Interviewer: The target is the flagellar export chaperone FliS from Acidithiobacillus: MPLSLPMEEARNVSMQQLPLMLTADPIRGLSGDRTDGLILLGLEGIVEYMRRIRVAIERRDAAAKKSAMERAQQIVQHLLVNLDEDLPTEQLLRLDSLYRYLLLKLAHANLFNEAQAILACRPIVDDLRGLWMVILSSSSEHSGSFSGQVDFERMLVG

The starting nanobody, numbered sequentially along its chain, is: EVQLVESGGGLVQAGGSLRLSCAASGFTFIFDIMTWYRQAPGKEREWVAAISFSGRRKYADSVKGRFTISRDNSKNTVYLQMNSLKPEDTAVYYCNVLEIRIGEPDKTYWGQGTQVTVSS

Folding the sequences together gives this model.
Amino acid sequence: MPLSLPMEEARNVSMQQLPLMLTADPIRGLSGDRTDGLILLGLEGIVEYMRRIRVAIERRDAAAKKSAMERAQQIVQHLLVNLDEDLPTEQLLRLDSLYRYLLLKLAHANLFNEAQAILACRPIVDDLRGLWMVILSSSSEHSGSFSGQVDFERMLVG
Amino acid sequence: EVQLVESGGGLVQAGGSLRLSCAASGFTFIFDIMTWYRQAPGKEREWVAAISFSGRRKYADSVKGRFTISRDNSKNTVYLQMNSLKPEDTAVYYCNVLEIRIGEPDKTYWGQGTQVTVSS
């Protein structure tokens, strides 16, 4: 499922800048749209670093693998640590679970040097993107005027 | 086939304690969210407590400090320790499992429920 919200702005940022941007920019006074774009940009960054890890494994390039793996893990960890505790419980626990599972799968691929294990991580990132698209759309609609809360039972119909 | 069986319900005096269990079969607790719900007669079902596979816990305000959710993955079982019980806690308690499925829609399972009655 393609992501339509601020993708053009997200794609203009250099991939080498992503981890720094995510860690350095909580206080710039950016709009909510730009903060939302940073989350989705982070997910795109994870996908790109996973591609580099896969190539590095195939080429037996340990230094390139180490560098790309560290960057991917840093982005995932940053997104996990900065989860908003005020999110609805269902969304919060689901995001937490997906980020932690992604970290586990990346660590497995790193330990066993398996390019195929990296490919298996992509659906996890896609699920994260989908869930964030729902969350971010709801937040925009819930900007303090009228809202229904996503509850656990609505997440369970599926 | 996945089955969830709640147990541990019963009649207890106010101030007492009960421990509910939810045992899963046909499913291994690896990538899931386990939740307890309750429903009193004439009321809507309400969320009580949840635990993720990583052990992150959340509680409804009405039970914080009195209830503790935990899990034992070696027994495929989730627990709800209920202390300082009040008549208001009287309800049928339901176990729910949300199976997170990568690349597929999540799947949910419900137990049949266990009755908890707290007398004054």

Designer: Every structure and outcome here is computed, and none rests on a binding measurement.

Interviewer: What happens with isoleucine 33 to tryptophan? In the binder's CDR1, Ile33 rests against the target's Leu93 and Arg94.

Designer: The candidate ranks worse than the start and has no reliable placement on the target. The large indole ring probably does not fit against this helix.

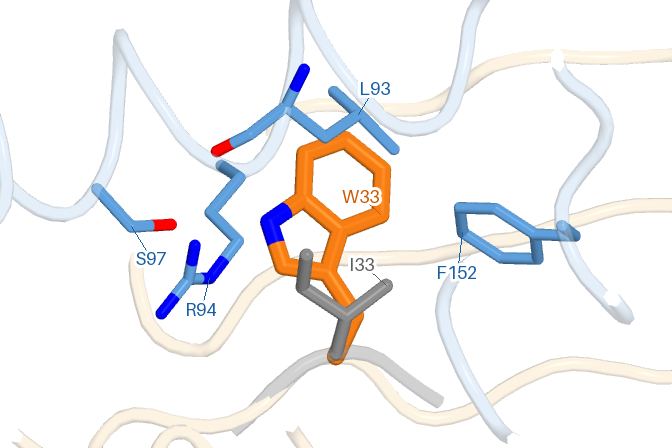
Isoleucine 33 to tryptophan is overlaid on the earlier pose near Leu93 and Arg94, with the old side chain gray, the new one orange and target residues blue. Here and below, any dashes link polar atoms that lie close in one sampled model; the text goes by what most predictions agree on, which may be fewer bonds.

Interviewer: And isoleucine 33 to leucine, facing those same two target residues?

Designer: It scores far below the start, again with an uncertain pose. Leucine matches isoleucine in size and is similarly hydrophobic, so shape may matter here: isoleucine branches next to the backbone, which neither leucine nor tryptophan does.

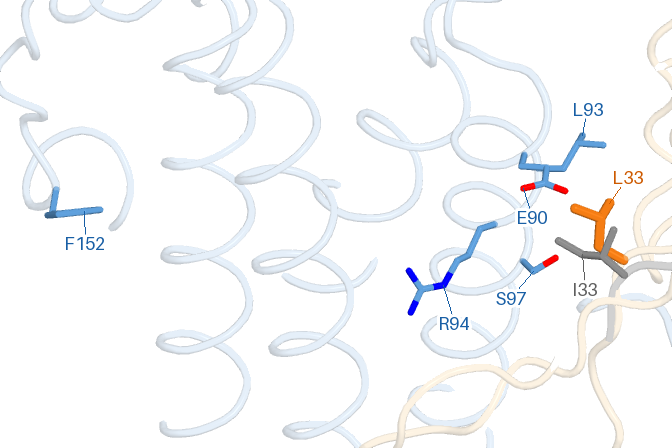
Isoleucine 33 to leucine is shown with the target's Glu90, Leu93, Arg94 and Ser97.

Interviewer: Also in CDR1, Phe31 lies against the target's Ser97, Leu98 and Tyr101. How does phenylalanine 31 to leucine fare?

Designer: It comes out far ahead in the prediction and becomes the best design so far. Leu31 keeps the target's Ser97 and Tyr101 but gives up its Leu98. A smaller hydrophobic side chain may let the loop settle more comfortably, even with less contact.

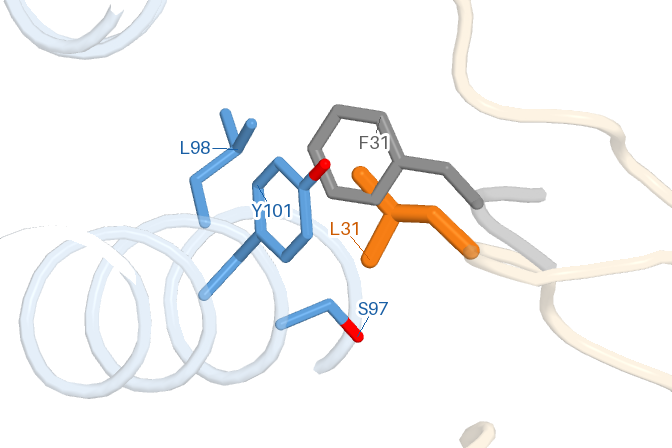
Phenylalanine 31 to leucine is shown with the target's Ser97, Leu98 and Tyr101.

Interviewer: What about threonine 108 to aspartate, at a CDR3 position with no consistent target contact?

Designer: That ranks worse than the Leu31 design, so threonine stays. Asp108 makes no consistent contact either, leaving the drop unexplained by the interface.

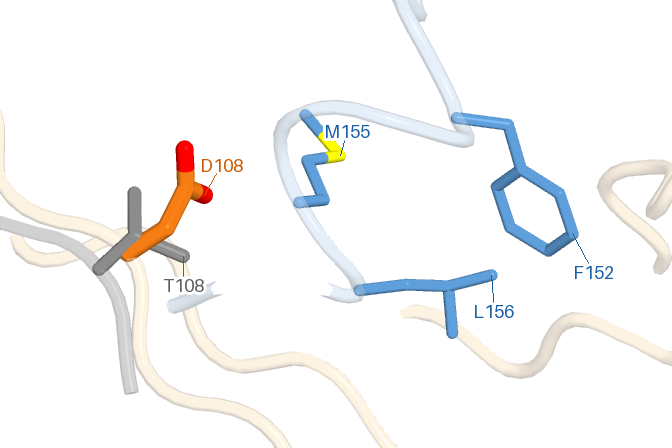
Threonine 108 to aspartate is shown with the target's Phe152, Met155 and Leu156.

Interviewer: Take alanine 50 to phenylalanine, serine 54 to lysine, isoleucine 100 to methionine and isoleucine 102 to histidine together. What do the old residues touch?

Designer: In CDR2, Ala50 grazes the target's Thr89 and Leu93, and Ser54 its Asp96 and Arg100. In CDR3, Ile100 meets the target's Arg94 and Leu98, and Ile102 its Tyr101, Pro123 and Ile124. The candidate scores far below the best design so far, without a dependable pose. Crowding, added charge or lost hydrophobic fit could each contribute.

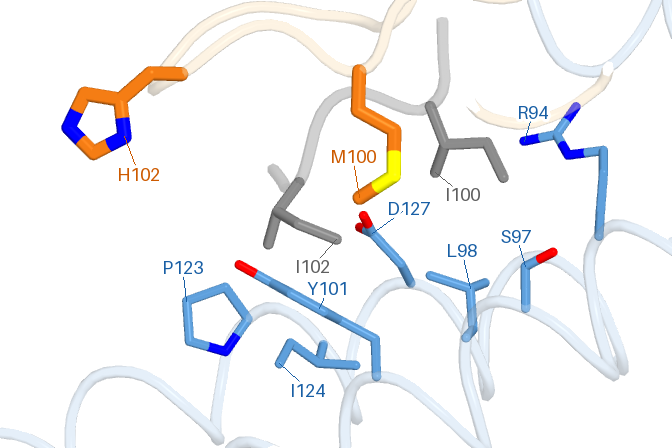
Isoleucine 102 to histidine and isoleucine 100 to methionine are overlaid on the earlier pose near the target's Arg94, Leu98, Tyr101 and Ile124.

Interviewer: The binder's Leu31 touches the target's Ser97 and Tyr101. What does leucine 31 to tyrosine do?

Designer: It comes out far behind in the prediction, and its placement is uncertain. Since phenylalanine also trails leucine, this spot seems to prefer a compact aliphatic side chain to an aromatic ring.

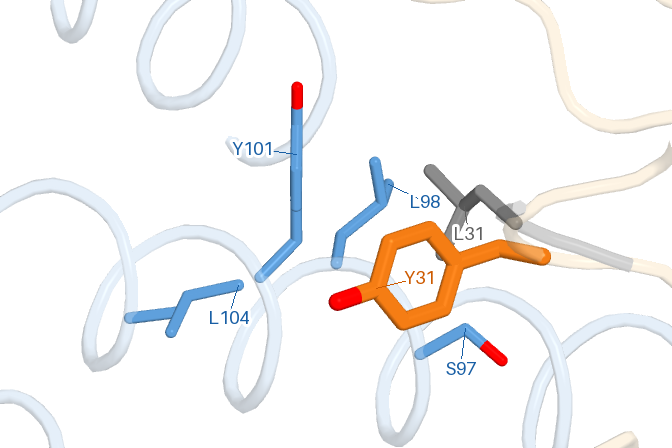
Leucine 31 to tyrosine is shown with the target's Ser97, Leu98, Tyr101 and Leu104.

Interviewer: In CDR2, Ser52 only brushes the target's Asp96 and Ser97. How about serine 52 to threonine?

Designer: This ranks better and is carried forward with Leu31. Thr52 reaches the target's Leu93, although the binder's Lys58 loses a hydrogen bond to the backbone of the target's Glu85. The extra methyl group probably helps cover the leucine while the hydroxyl is retained.

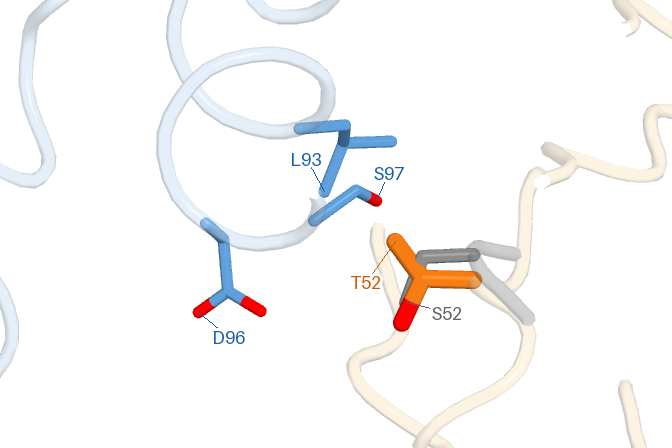
Serine 52 to threonine is shown with the target's Leu93, Asp96 and Ser97.

Interviewer: Suppose we combine leucine 31 to phenylalanine, serine 54 to asparagine, isoleucine 100 to threonine and glycine 103 to serine.

Designer: Beforehand, Leu31 meets the target's Ser97 and Tyr101, Ser54 skims its Asp96 and Arg100, and Ile100 rests on its Arg94 and Leu98. The backbone of Gly103 hydrogen-bonds to the target's Asp127. The combination scores far below the Thr52 design and cannot be placed reliably. Phe31 is a suspect, given its earlier comparison with leucine, but the other replacements may contribute.

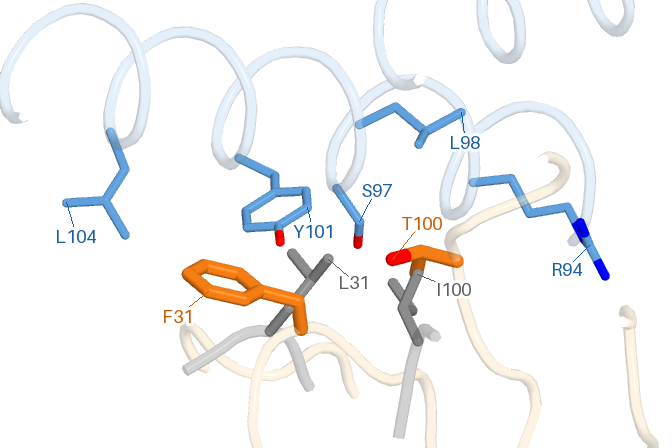
Leucine 31 to phenylalanine and isoleucine 100 to threonine are shown with the target's Arg94, Ser97, Leu98 and Tyr101.

Interviewer: Lys58 in CDR2 lies along the target's Thr89, Leu92 and Leu93. What comes of lysine 58 to tyrosine?

Designer: The candidate ranks far worse. Tyr58 keeps only Leu93, and the binder shifts. Its Ala50 gains the target's Leu93 and its Phe53 the target's Arg100 and Tyr101, while its Arg56 leaves Leu93 and its Ile100 leaves Arg94. Lysine's flexible hydrocarbon stem probably follows this surface better than a rigid ring.

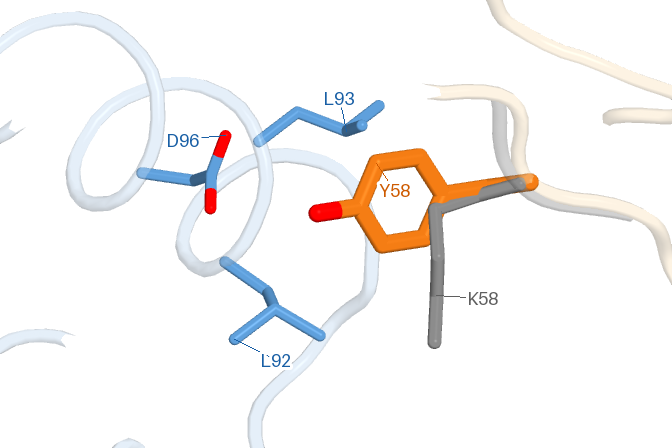
Lysine 58 to tyrosine is shown near the target's Leu92, Leu93 and Asp96, with the old binder overlaid on the new pose.

Interviewer: What about phenylalanine 53 to tyrosine, serine 54 to glycine, glycine 103 to serine and lysine 107 to isoleucine?

Designer: Phe53 touches the target's Ser97, Ser54 grazes its Asp96 and Arg100, Gly103 bonds through the backbone to its Asp127, and Lys107 has no lasting contact. The set comes out ahead in the prediction, so all four join the best design so far.

The pose shifts. Tyr53 and Ile107 have no lasting contact, Gly54 just brushes the target's Arg100, and Ser103 keeps the backbone bond. The binder's Ile33 and Leu98 ease away from the target's Arg94, and its Arg56 nears the like-charged Arg100. These contacts do not explain the gain, and no single replacement can be credited.

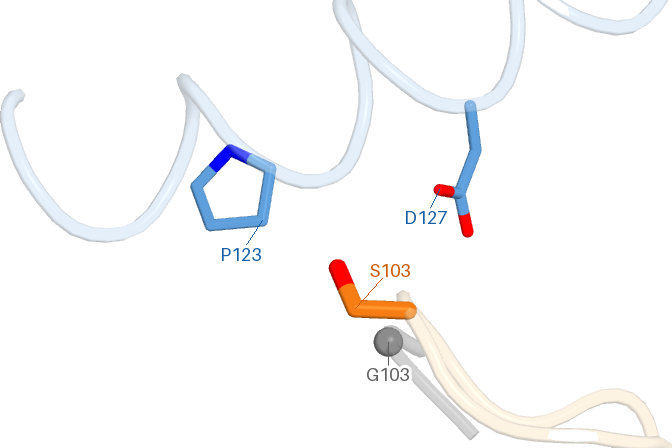
Glycine 103 to serine is shown near the target's Pro123 and Asp127, with the old binder overlaid on the new pose.

Interviewer: Arg101 in CDR3 makes only glancing contact with the target's Asp127. Does arginine 101 to valine matter?

Designer: It ranks about level with the best design so far and is not kept. Val101 has the same glancing contact, suggesting that the positive charge contributes little here.

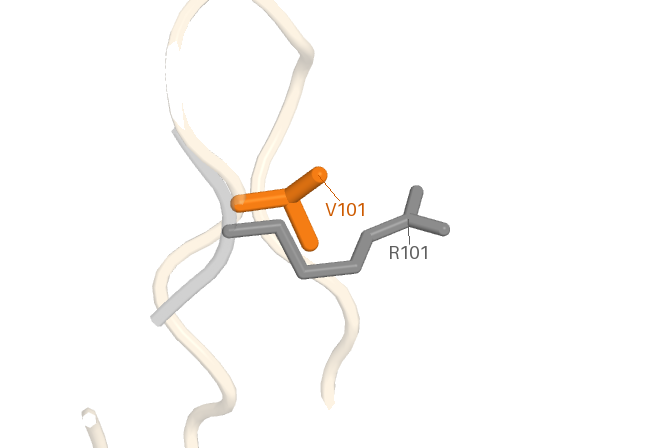
Arginine 101 to valine is shown with no target residue close enough to draw.

Interviewer: Consider arginine 56 to glycine, leucine 98 to phenylalanine, aspartate 106 to serine and threonine 108 to isoleucine.

Designer: Arg56 in CDR2 forms salt bridges with the target's Glu85 and Asp96 and lies against its Leu92 and Leu93. In CDR3, Leu98 grazes the target's Arg94, Asp106 forms a salt bridge with it, and Thr108 has no regular partner. This candidate scores far below the best design so far, with no trustworthy pose. Removing both residues' salt bridges is a plausible cause, though the effects cannot be separated.

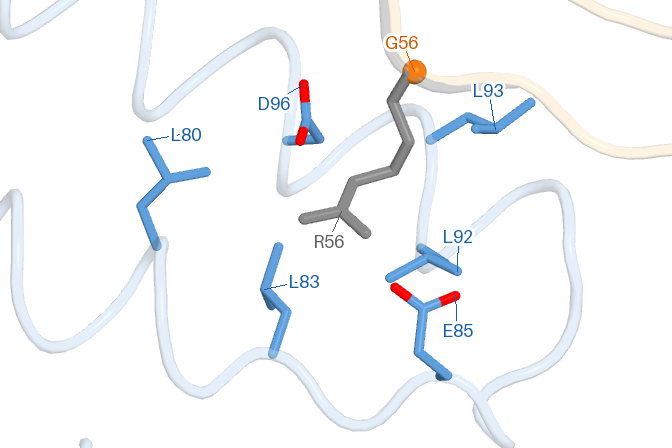
Arginine 56 to glycine is overlaid on the earlier pose near the target's Glu85, Leu92, Leu93 and Asp96.

Interviewer: The binder's Ile102 nestles against the target's Tyr101, Pro123 and Ile124. What about isoleucine 102 to methionine alone?

Designer: It comes out far behind in the prediction. Met102 instead touches the target's Leu98, Ile124 and Asp127. The binder's Thr52 gains a hydrogen bond to the target's Asp96, but Ser103 loses its bond to Asp127 and Lys58 loses a salt bridge to Glu85. A compact branched side chain probably seats the loop better than a long flexible one.

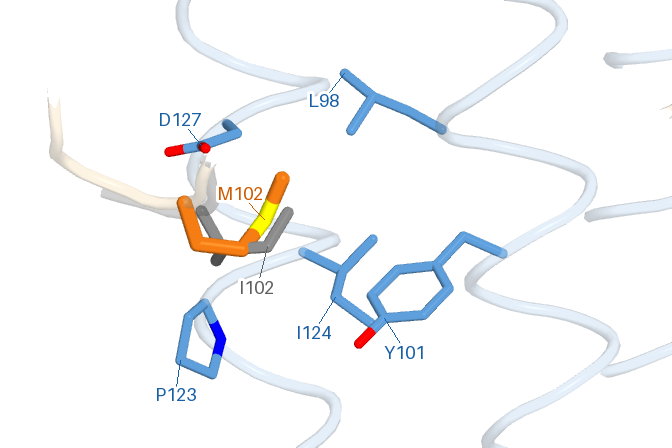
Isoleucine 102 to methionine is shown with the target's Leu98, Tyr101, Pro123, Ile124 and Asp127.

Interviewer: How do leucine 31 to tryptophan, arginine 56 to isoleucine, lysine 58 to isoleucine and asparagine 96 to isoleucine fare together?

Designer: Leu31 covers the target's Ser97 and Tyr101. Arg56 pairs with its Glu85 and Asp96, Lys58 with Glu85, and both lie over its Leu92 and Leu93. The binder's Asn96 has no regular contact. The candidate ranks far worse, and its pose is unresolved. Isoleucines cannot form those salt bridges, and tryptophan may crowd position 31, but neither explanation is isolated.

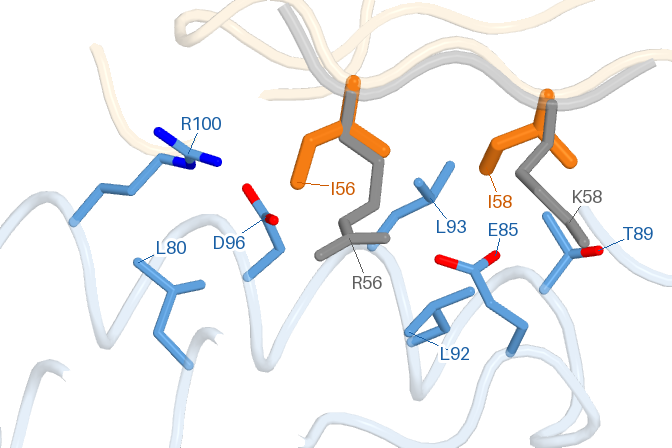
Arginine 56 to isoleucine and lysine 58 to isoleucine are overlaid on the earlier pose near the target's Glu85, Thr89, Leu92, Leu93 and Asp96.

Interviewer: Asp32 in CDR1 just skims the target's Ser97. What happens with aspartate 32 to tyrosine?

Designer: It scores below the best design so far. Tyr32 holds no contact with the target, though the binder's Thr52 gains a hydrogen bond to the target's Asp96. The contacts offer no clear reason for the decline.

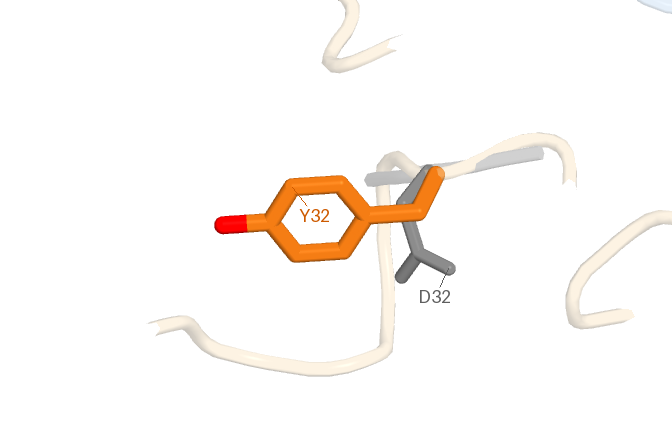
Aspartate 32 to tyrosine is shown with no target residue close enough to draw.

Interviewer: What about threonine 35 to isoleucine, threonine 52 to aspartate, arginine 56 to histidine and leucine 98 to alanine?

Designer: Thr35 has no persistent contact, Thr52 rests on the target's Leu93, Arg56 bridges its Glu85 and Asp96, and the binder's Leu98 brushes its Arg94. The set comes out far behind in the prediction, with no dependable placement. Asp52 may be repelled by the target's Asp96, and histidine lacks arginine's reach and reliable charge. Either could matter, as could the other replacements.

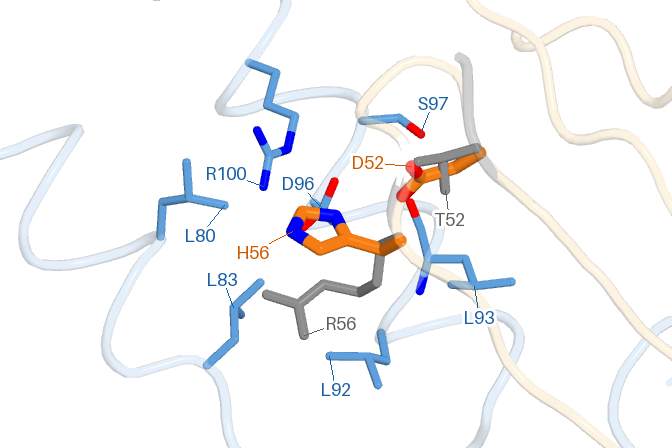
Arginine 56 to histidine and threonine 52 to aspartate are overlaid on the earlier pose near the target's Leu92, Leu93, Asp96 and Ser97.

Interviewer: And aspartate 32 to glutamine, where the binder lightly touches the target's Ser97?

Designer: That ranks worse than the best design so far. Gln32 makes no persistent contact, although the binder's Leu31 gains the target's Leu98 and Thr52 hydrogen-bonds to its Asp96. With both glutamine and tyrosine behind, aspartate's short, charged side chain may support the loop's shape, but the contacts do not establish that.

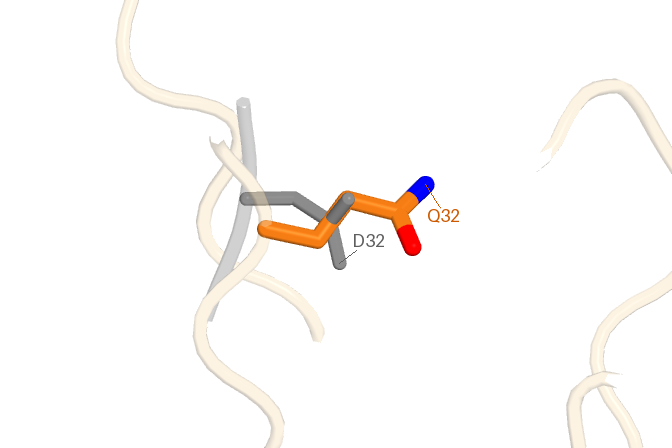
Aspartate 32 to glutamine is shown with no target residue close enough to draw.

Interviewer: Which design is best overall?

Designer: The one carrying Leu31, Thr52, Tyr53, Gly54, Ser103 and Ile107. It ranks far better than the start and has a confidently predicted interface. Its sequence is: EVQLVESGGGLVQAGGSLRLSCAASGFTFILDIMTWYRQAPGKEREWVAAITYGGRRKYADSVKGRFTISRDNSKNTVYLQMNSLKPEDTAVYYCNVLEIRISEPDITYWGQGTQVTVSS

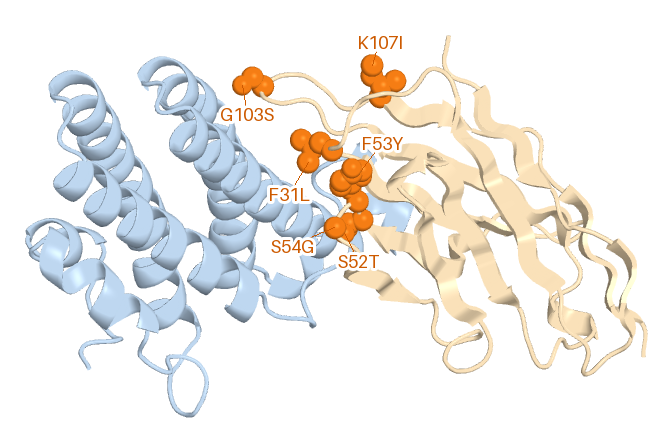
The whole final complex has the target in pale blue, the binder in pale orange and side chains that differ from the start as orange spheres.

Interviewer: What does this target want from a binder?

Designer: The predictions favor compact side chains fitted closely to its helices. The binder's Ile33 and Thr52 cover the target's Leu93, Leu31 meets Ser97 and Tyr101, and Ile102 sits against Tyr101, Pro123 and Ile124. The binder's Ile30, Trp47 and Ile100 add contacts with the target's Tyr101, Thr89 and Arg94, respectively.

The modelled interface also uses complementary charges. Long, positive side chains at binder positions 56 and 58 cross the target's Leu92 and Leu93 to reach Glu85, with Arg56 also engaging Asp96. The binder's Asp106 pairs with the target's Arg94, and its backbone at 103 bonds to Asp127. The evidence for Arg56 and Asp106 comes only from contacts and combined replacements.

The predictions favor keeping the binder's Asp32 and Thr108, despite their minimal contact, and avoiding aromatic rings at 31, 33 and 58. Even mild hydrophobic swaps, such as leucine at 33 or methionine at 102, carry a large predicted cost.